Side-chain requirements of a nanobody designed against a Streptomyces anti-sigma factor antagonist

A surface that sets arginines beside exposed hydrophobic side chains poses a mixed chemical problem, because a binder that covers the nonpolar groups also displaces water from the charges. The site examined here, on an anti-sigma factor antagonist from Streptomyces, was such a surface. All structures were predictions, and every change in binding was estimated from them by computation, not measured.

Target sequence: MTTTPITLTVQVQDDGSTALALAGELDLDTAARIEPDLMSATSRSGRDVVLDLADLTFCDTAGVELLLRLQRRCAAGGCRLSLCRVPRRPGRVLRVLGVDRAIPCTFG

Starting nanobody sequence: QLQLVESGGGLVQAGGSLRLSCTASGSSPITGWFRQGPGKEREFVAVIDNDDGSLYYVDSVKGRFTISRDNAKNTLYLQMNSLKSEDTAVYYCAALDYETDELAYWGKGTRVTVSS

In silico complex, binder last:
């Protein structure tokens, strides 16, 4: 079966924080595919993690669950997760499903 | 202001079925069902994105609950099958405000009680 692509980009910033970017559609299949890489990238940081969602085009309940698992892992490790550049359409889903109450989000 | 009125709640035995209705006075880009069980916080149950038709369900209801909409009647439905005691809650209809993208409109709720 063909699945929608998902891409994770990782960049360590000058201040030691980690900038991550997700591009594509985040659903049951792609969330499962990207989860190991996503968790590995955040475990190496030890510092605040910013996840850039500007190129995210879709997010469903599986995607939301992945983001919440990531938040719990970051909190347990003493780092802060935030989401930035959340597009309007996936952003509506995140707000409705309560992600913005669990994870700091900047929309737009 | 968008007005939302729920109906269809009641007492039902475990394993039974119930259909909730929510009549809206207008349209919204996202509408859905939320519930608050005893001693719990309000949680998402099922949501429909009215722009693209995407449906979203909390994992605990997948395969048992179906959200649907009758555009002619401006009515949102929640078909609840194979009910469990854990489904006991006040069920709320909610709608997104397209200007703020917040769930700004809520009904008063309809009670569902699932007995063993």
């Amino acid at each position: 079966m063909t699945t929608t692509p998902i891409t994770l980009t990782v960049q360590v910033q000058d201040d030691g924080s980690t900038a991550l970017a997700l591009a594509g559609e985040l659903d049951l299949d792609t969330a499962a595919r990207i989860e190991p890489d996503l968790m590995s990238a955040t475990s190496r940081s030890g510092r605040d993690v910013v996840l850039d969602l500007a190129d995210l085009t879709f997010c469903d309940t599986a995607g939301v669950e992945l983001l919440l698992r990531l938040q719990r892992r970051c909190a347990a490790g003493g780092c802060r997760l935030s989401l930035c550049r959340v597009p309007r359409r996936p952003g509506r889903v995140l707000r409705v499903l309560g992600v913005d109450r669990a994870i700091p989000c900047t929309f737009g | 202001q968008l007005q939302l009125v729920e109906s269809g709640g009641g007492l039902v035995q475990a394993g039974g079925s119930l259909r909730l209705s929510c009549t809206a006075s207008g349209s919204s880009p996202i509408t859905g069902w939320f519930r608050q069980g005893p001693g719990k916080e309000r949680e998402f149950v099922a949501v429909i994105d009215n722009d693209d038709g995407s449906l979203y369900y909390v994992d605990s209801v997948k395969g048992r609950f179906t959200i649907s909409r009758d555009n002619a009647k401006n009515t949102l439905y929640l078909q609840m099958n194979s009910l469990k005691s854990e489904d006991t809650a006040v069920y709320y209809c909610a709608a997104l405000d397209y200007e703020t993208d917040e769930l700004a409109y809520w009904g008063k709720g309809t009670r569902v009680t699932v007995s063993s």

Residues were numbered sequentially along each chain, without an antibody scheme. The site comprised the target's helical residues T61, R88, R89, R92, V93, R95, V96 and L97 and its loop residues F58, C59 and D60. Each variant was made from and compared with the current lead, initially the starting nanobody, and all mutations were in the binder.

The first variant, D49→T/T100→S, altered binder residues that only grazed target R89 and R95, respectively. It scored below the starting design and was set aside. No reliable pose was obtained, and these marginal contacts did not explain the loss or show which mutation caused it.

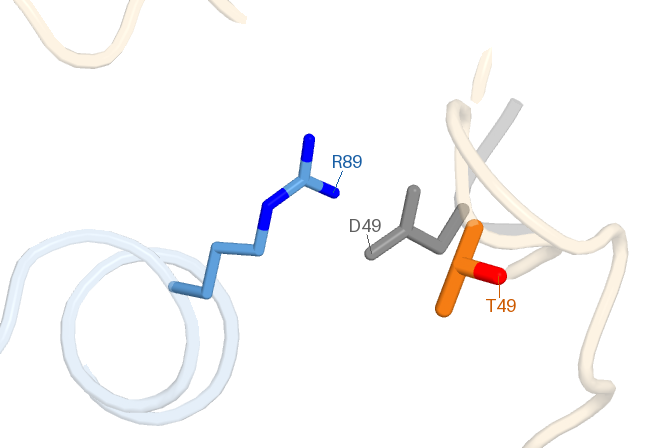
D49→T near target R89, overlaid on the earlier design's pose, with the old side chain in gray, the new one in orange and target residues in blue. Only one of the repeated predictions is pictured each time, with dashes for its possible hydrogen bonds; the text follows the consensus of the predictions, so the two can differ.

D101→Y replaced an aspartate that lay against target R88, R92 and R95 and formed salt bridges with them. The mutation was computed to be unfavorable and was not kept. The tyrosine could not be placed with confidence, but a neutral ring presumably could not replace a carboxylate among clustered positive charges.

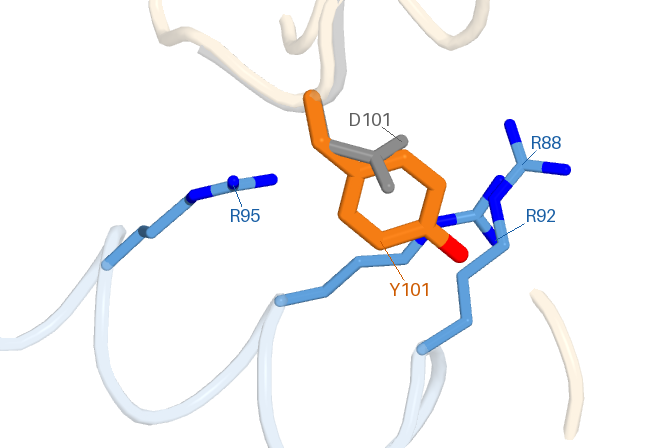
D101→Y overlaid on the earlier design's pose, with target R88, R92 and R95.

Y98→W changed a residue joined to target R88 by a backbone hydrogen bond. The variant scored about level with the current lead, which stayed in place. Tryptophan kept the bond, and binder L96 gained a contact with target V96. A main-chain interaction probably depended little on which aromatic ring was attached.

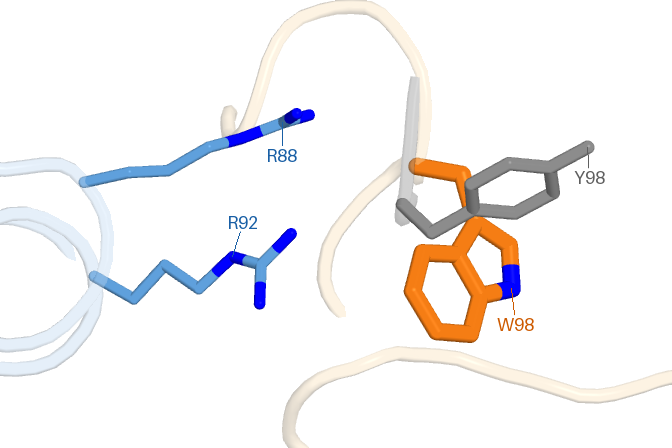
Y98→W beside target R88 and R92.

V47→M lengthened a side chain that rested on target V96. It was predicted to boost binding, and the variant became the current lead. Methionine reached across target V93, V96 and L97, while binder F34 also came into contact with V96. The longer, flexible chain likely covered nonpolar helix surface beyond the reach of valine.

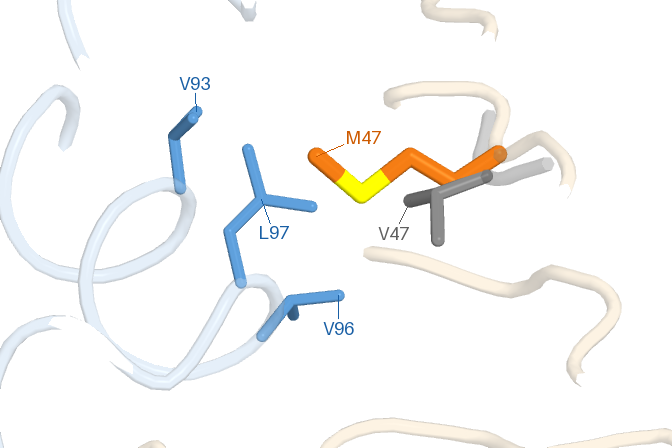
V47→M with target V93, V96 and L97.

D101→Y was then made in the M47 background, where the aspartate contacted target R88, R92 and R95 and paired ionically with R88 and R92. This variant scored far below the current lead and yielded no dependable pose. The added hydrophobic contact apparently could not make up for the missing charge.

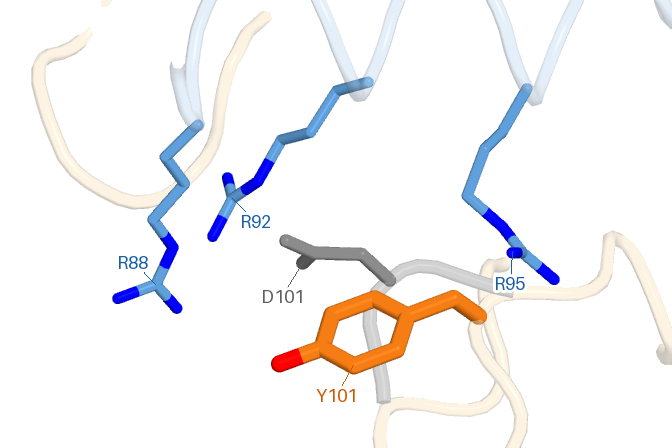
D101→Y with target R88, R92 and R95.

M47→V/L96→W shortened the side chain spanning target V93, V96 and L97 and enlarged a leucine that lay against target R92. The pair was predicted to destabilize the complex greatly and was dropped. Its binding geometry was uncertain. Lost methionine packing, crowding by the indole ring, or both could have been responsible.

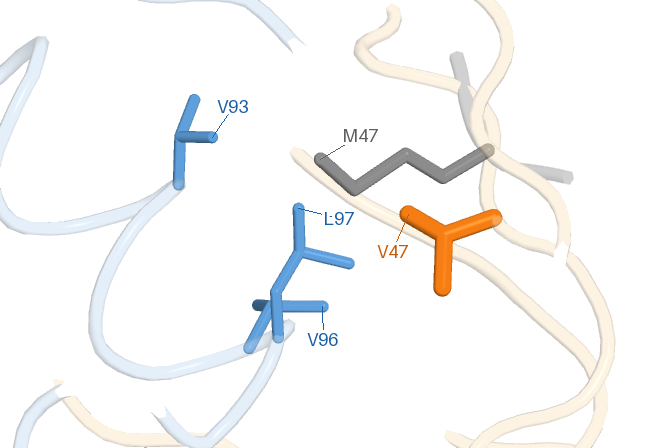
M47→V with target V93, V96 and L97.

M47→V/S54→T combined the same reversion with a change to a serine at the fringe of target F58. It underperformed in silico, so M47 and S54 were retained. Valine reached only target V96, binder F34 lost its contact with that residue, and threonine made as little contact with F58 as serine had. This pattern pointed to position 47 as the likelier cause, although the variant did not separate the mutations.

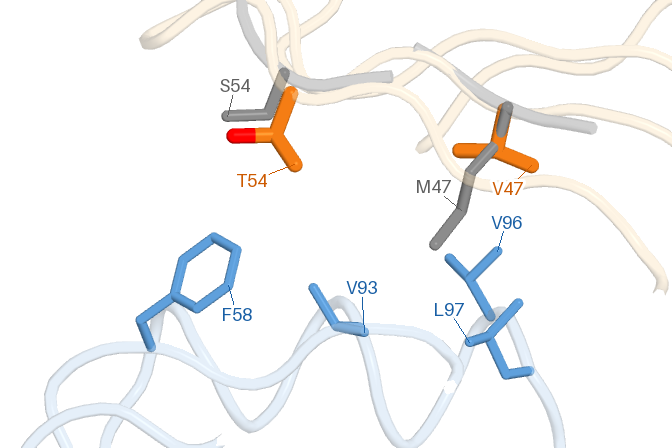
M47→V/S54→T with target F58, V93, V96 and L97.

Y56→R exchanged a tyrosine that lay over target D60, T61 and V93. The mutation was computed to be favorable and joined M47 in the current lead. Arginine contacted target F58, D60 and T61 and hydrogen-bonded to the backbone of C59, while binder L96 picked up target V96. A long side chain ending in hydrogen-bond donors probably suited this loop. The negative charge of target D60 may have helped, although no salt bridge was modelled.

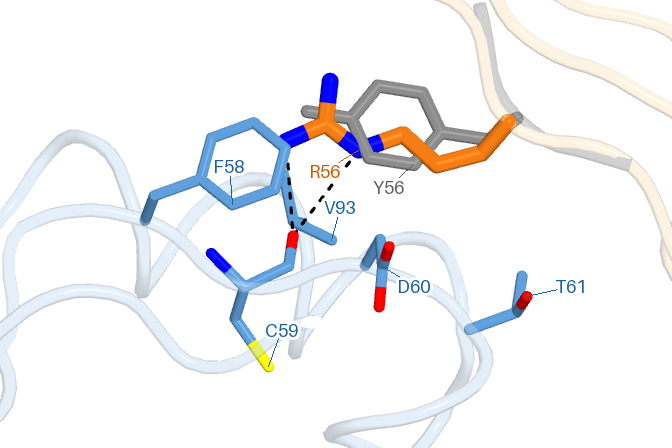
Y56→R with target F58, C59, D60, T61 and V93.

M47→V was next made alone, removing a methionine that now touched target V96 and L97. It was predicted to diminish binding sharply and was rejected. No trustworthy pose emerged, but the single mutation isolated the importance of position 47 and supported the inference that valine was too short for this patch.

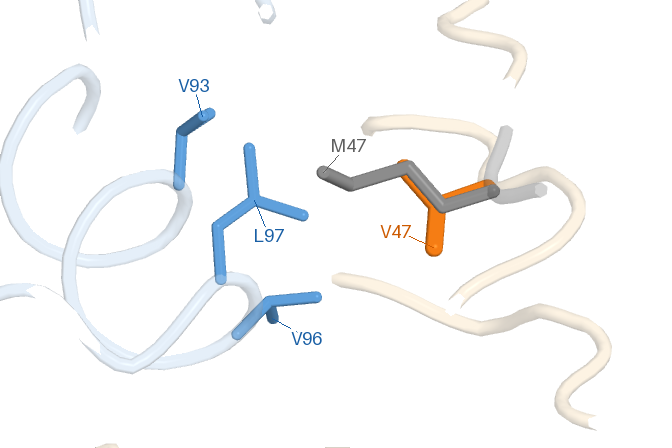
M47→V beside target V93, V96 and L97.

D49→L replaced an aspartate that, in the current lead, formed a salt bridge with target R89. The variant underperformed by a wide margin in silico, and D49 was kept. Leucine's contacts could not be established. Because the two side chains are broadly similar in shape, loss of the charged, polar partner for R89 was the likely reason.

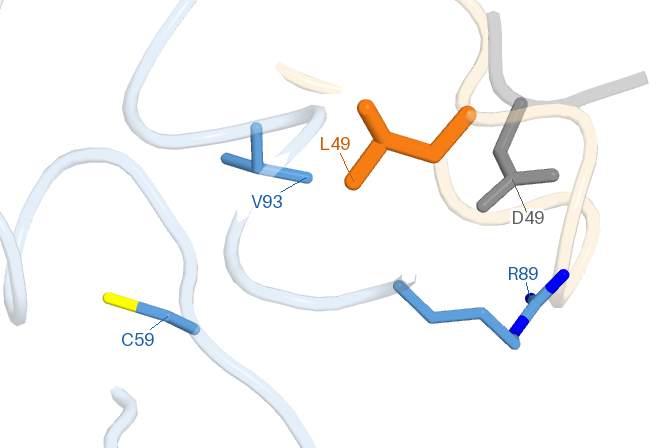
D49→L overlaid on the earlier design's pose, with target C59, R89 and V93.

M47→I substituted a branched hydrophobic residue for the methionine on target V96 and L97. It scored below the current lead and was not adopted. Isoleucine touched only V96, and binder F34 and F44 both lost contact with that target residue, although binder R56 gained target V93. Together with the valine results, this suggested that hydrophobicity was not enough and that the reach of an unbranched chain mattered.

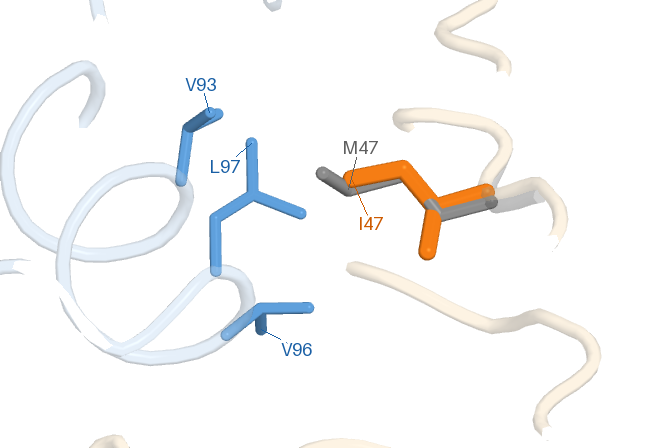
M47→I with target V93, V96 and L97.

R56→I/D101→W replaced both the arginine lying along target F58 to T61 and the aspartate set among target R88, R92 and R95. The combination was computed to be strongly unfavorable and was discarded. It gave no convincing pose. Neither new side chain could reproduce the polar interactions of its predecessor, which plausibly explained the loss, but their separate shares were unknown.

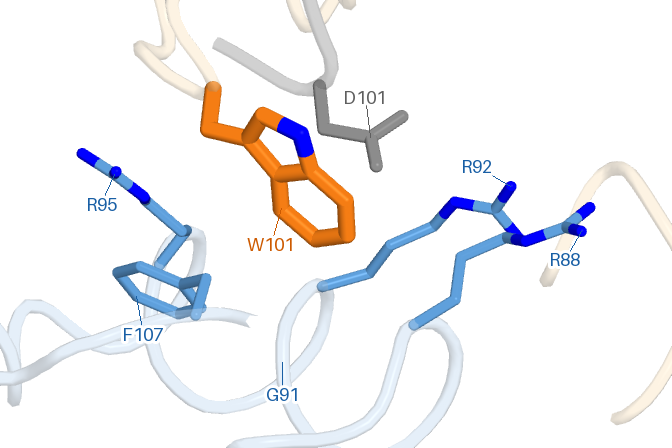
D101→W with target R88, G91, R92, R95 and F107.

S54→F/E102→R changed the serine that skirted target F58 and a glutamate that formed a salt bridge with target R95 while lying near the like-charged target D100. The variant scored far below the current lead, which was retained, and its pose was unresolved. Repulsion from R95 may have outweighed any new attraction to D100, though the bulky phenylalanine could also have contributed.

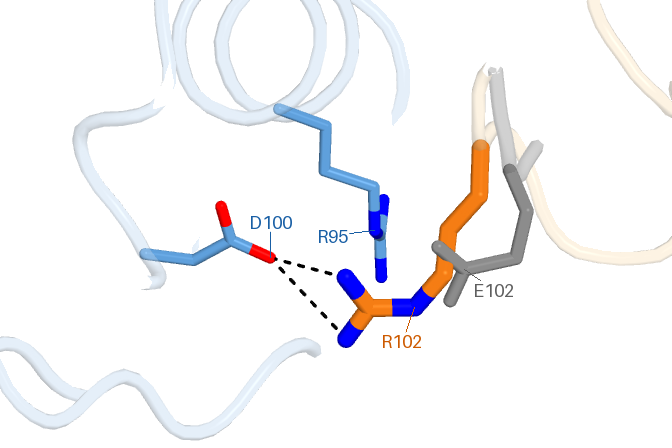
E102→R with target R95 and D100.

I30→H/S54→T altered an isoleucine nestled against target R92 and V96, along with the serine at the edge of target F58. It was predicted to destabilize the complex severely and was not carried forward. The new contacts could not be assigned. A polar imidazole may have fitted poorly against valine and the aliphatic stem of arginine, but neither mutation was tested alone.

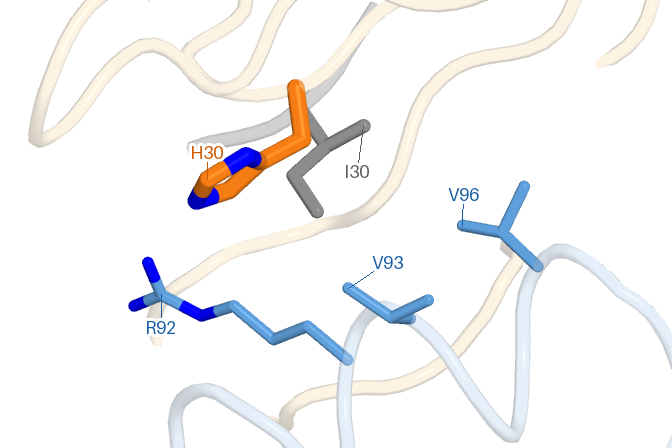
I30→H with target R92, V93 and V96.

S54→V/L55→K changed the same serine near target F58 and a neighboring leucine that had no persistent target contact. This variant outperformed the current lead in silico and replaced it. Valine settled against F58, binder R56 gained contact with target V93, and lysine made no lasting contact with the target. Nonpolar packing on the phenyl ring was a plausible source of the gain, but an indirect effect of K55 could not be excluded.

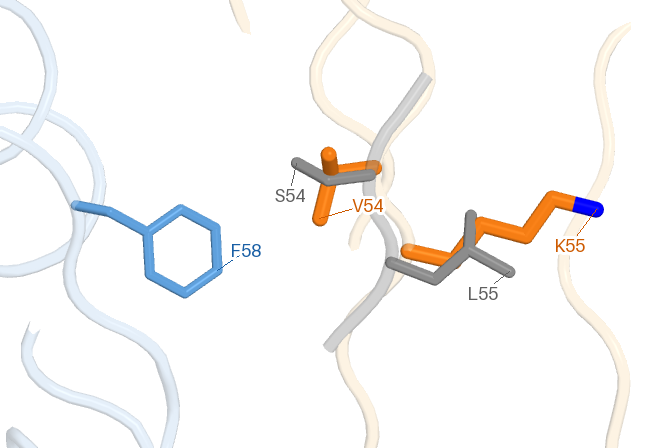
S54→V/L55→K with target F58.

D101→L put an aliphatic side chain in place of the aspartate, which still touched target R88, R92 and R95 and formed salt bridges with R88 and R92. The mutation was predicted to diminish binding greatly and was rejected. No reliable arrangement was found. As leucine is much smaller than tyrosine or tryptophan, the result suggested that lost charge, more than aromatic bulk, underlay the penalties at this position.

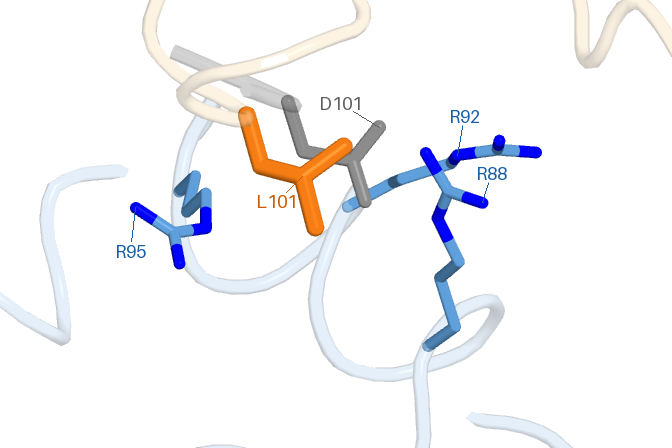
D101→L overlaid on the earlier design's pose, with target R88, R92 and R95.

D101→Y was also made in the lead carrying V54 and K55, replacing the same partner of target R88, R92 and R95. It was computed to be highly unfavorable, and the current lead stood. The pose was again uncertain, and the outcome was consistent with a need for the carboxylate that persisted as the rest of the interface changed.

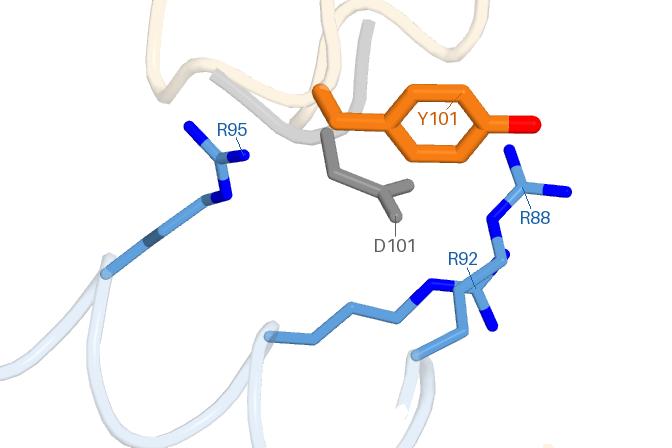
D101→Y superimposed on the earlier design's pose, beside target R88, R92 and R95.

The best design overall carried V47→M/S54→V/L55→K/Y56→R. It scored far above the starting nanobody, and its interface was predicted with confidence.

Final nanobody sequence: QLQLVESGGGLVQAGGSLRLSCTASGSSPITGWFRQGPGKEREFVAMIDNDDGVKRYVDSVKGRFTISRDNAKNTLYLQMNSLKSEDTAVYYCAALDYETDELAYWGKGTRVTVSS

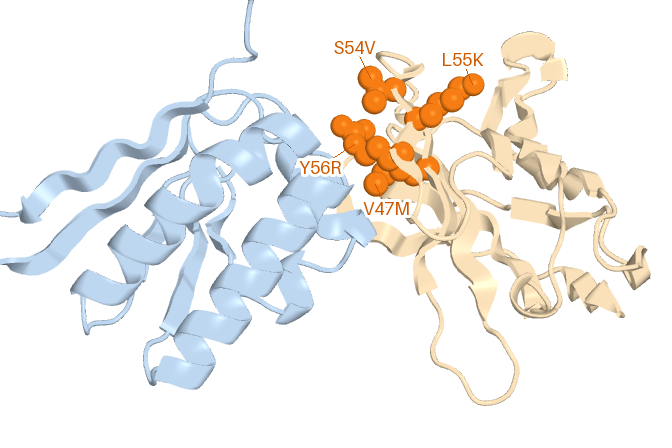
The whole final complex, with the target in pale blue, the binder in pale orange and the side chains that differ from the start as orange spheres.

Taken together, the predictions favored acidic binder residues facing the target's arginines. In the final model, binder D101 formed salt bridges with target R88 and R92, and binder D49 with R89. Binder D51 and D52 added further salt bridges but were never varied. Binder position 98 supplied a backbone hydrogen bond to target R88 and accepted tyrosine or tryptophan about equally.

On the nonpolar part of the helix, the predictions favored a long, unbranched methionine at binder position 47, lying over target V96 and L97, with binder I30, F34, F44, L96 and L103 also gathered around V96. At the target loop, they favored arginine at binder position 56, which hydrogen-bonded to the C59 backbone, and a small nonpolar valine at position 54 against target F58, the latter tested only together with K55. They argued against neutral replacements for binder D49 or D101 and against β-branched residues at position 47. Less certainly, because the evidence came from paired mutations, they also argued against histidine at position 30, tryptophan at position 96 and a positive charge at position 102 beside target R95.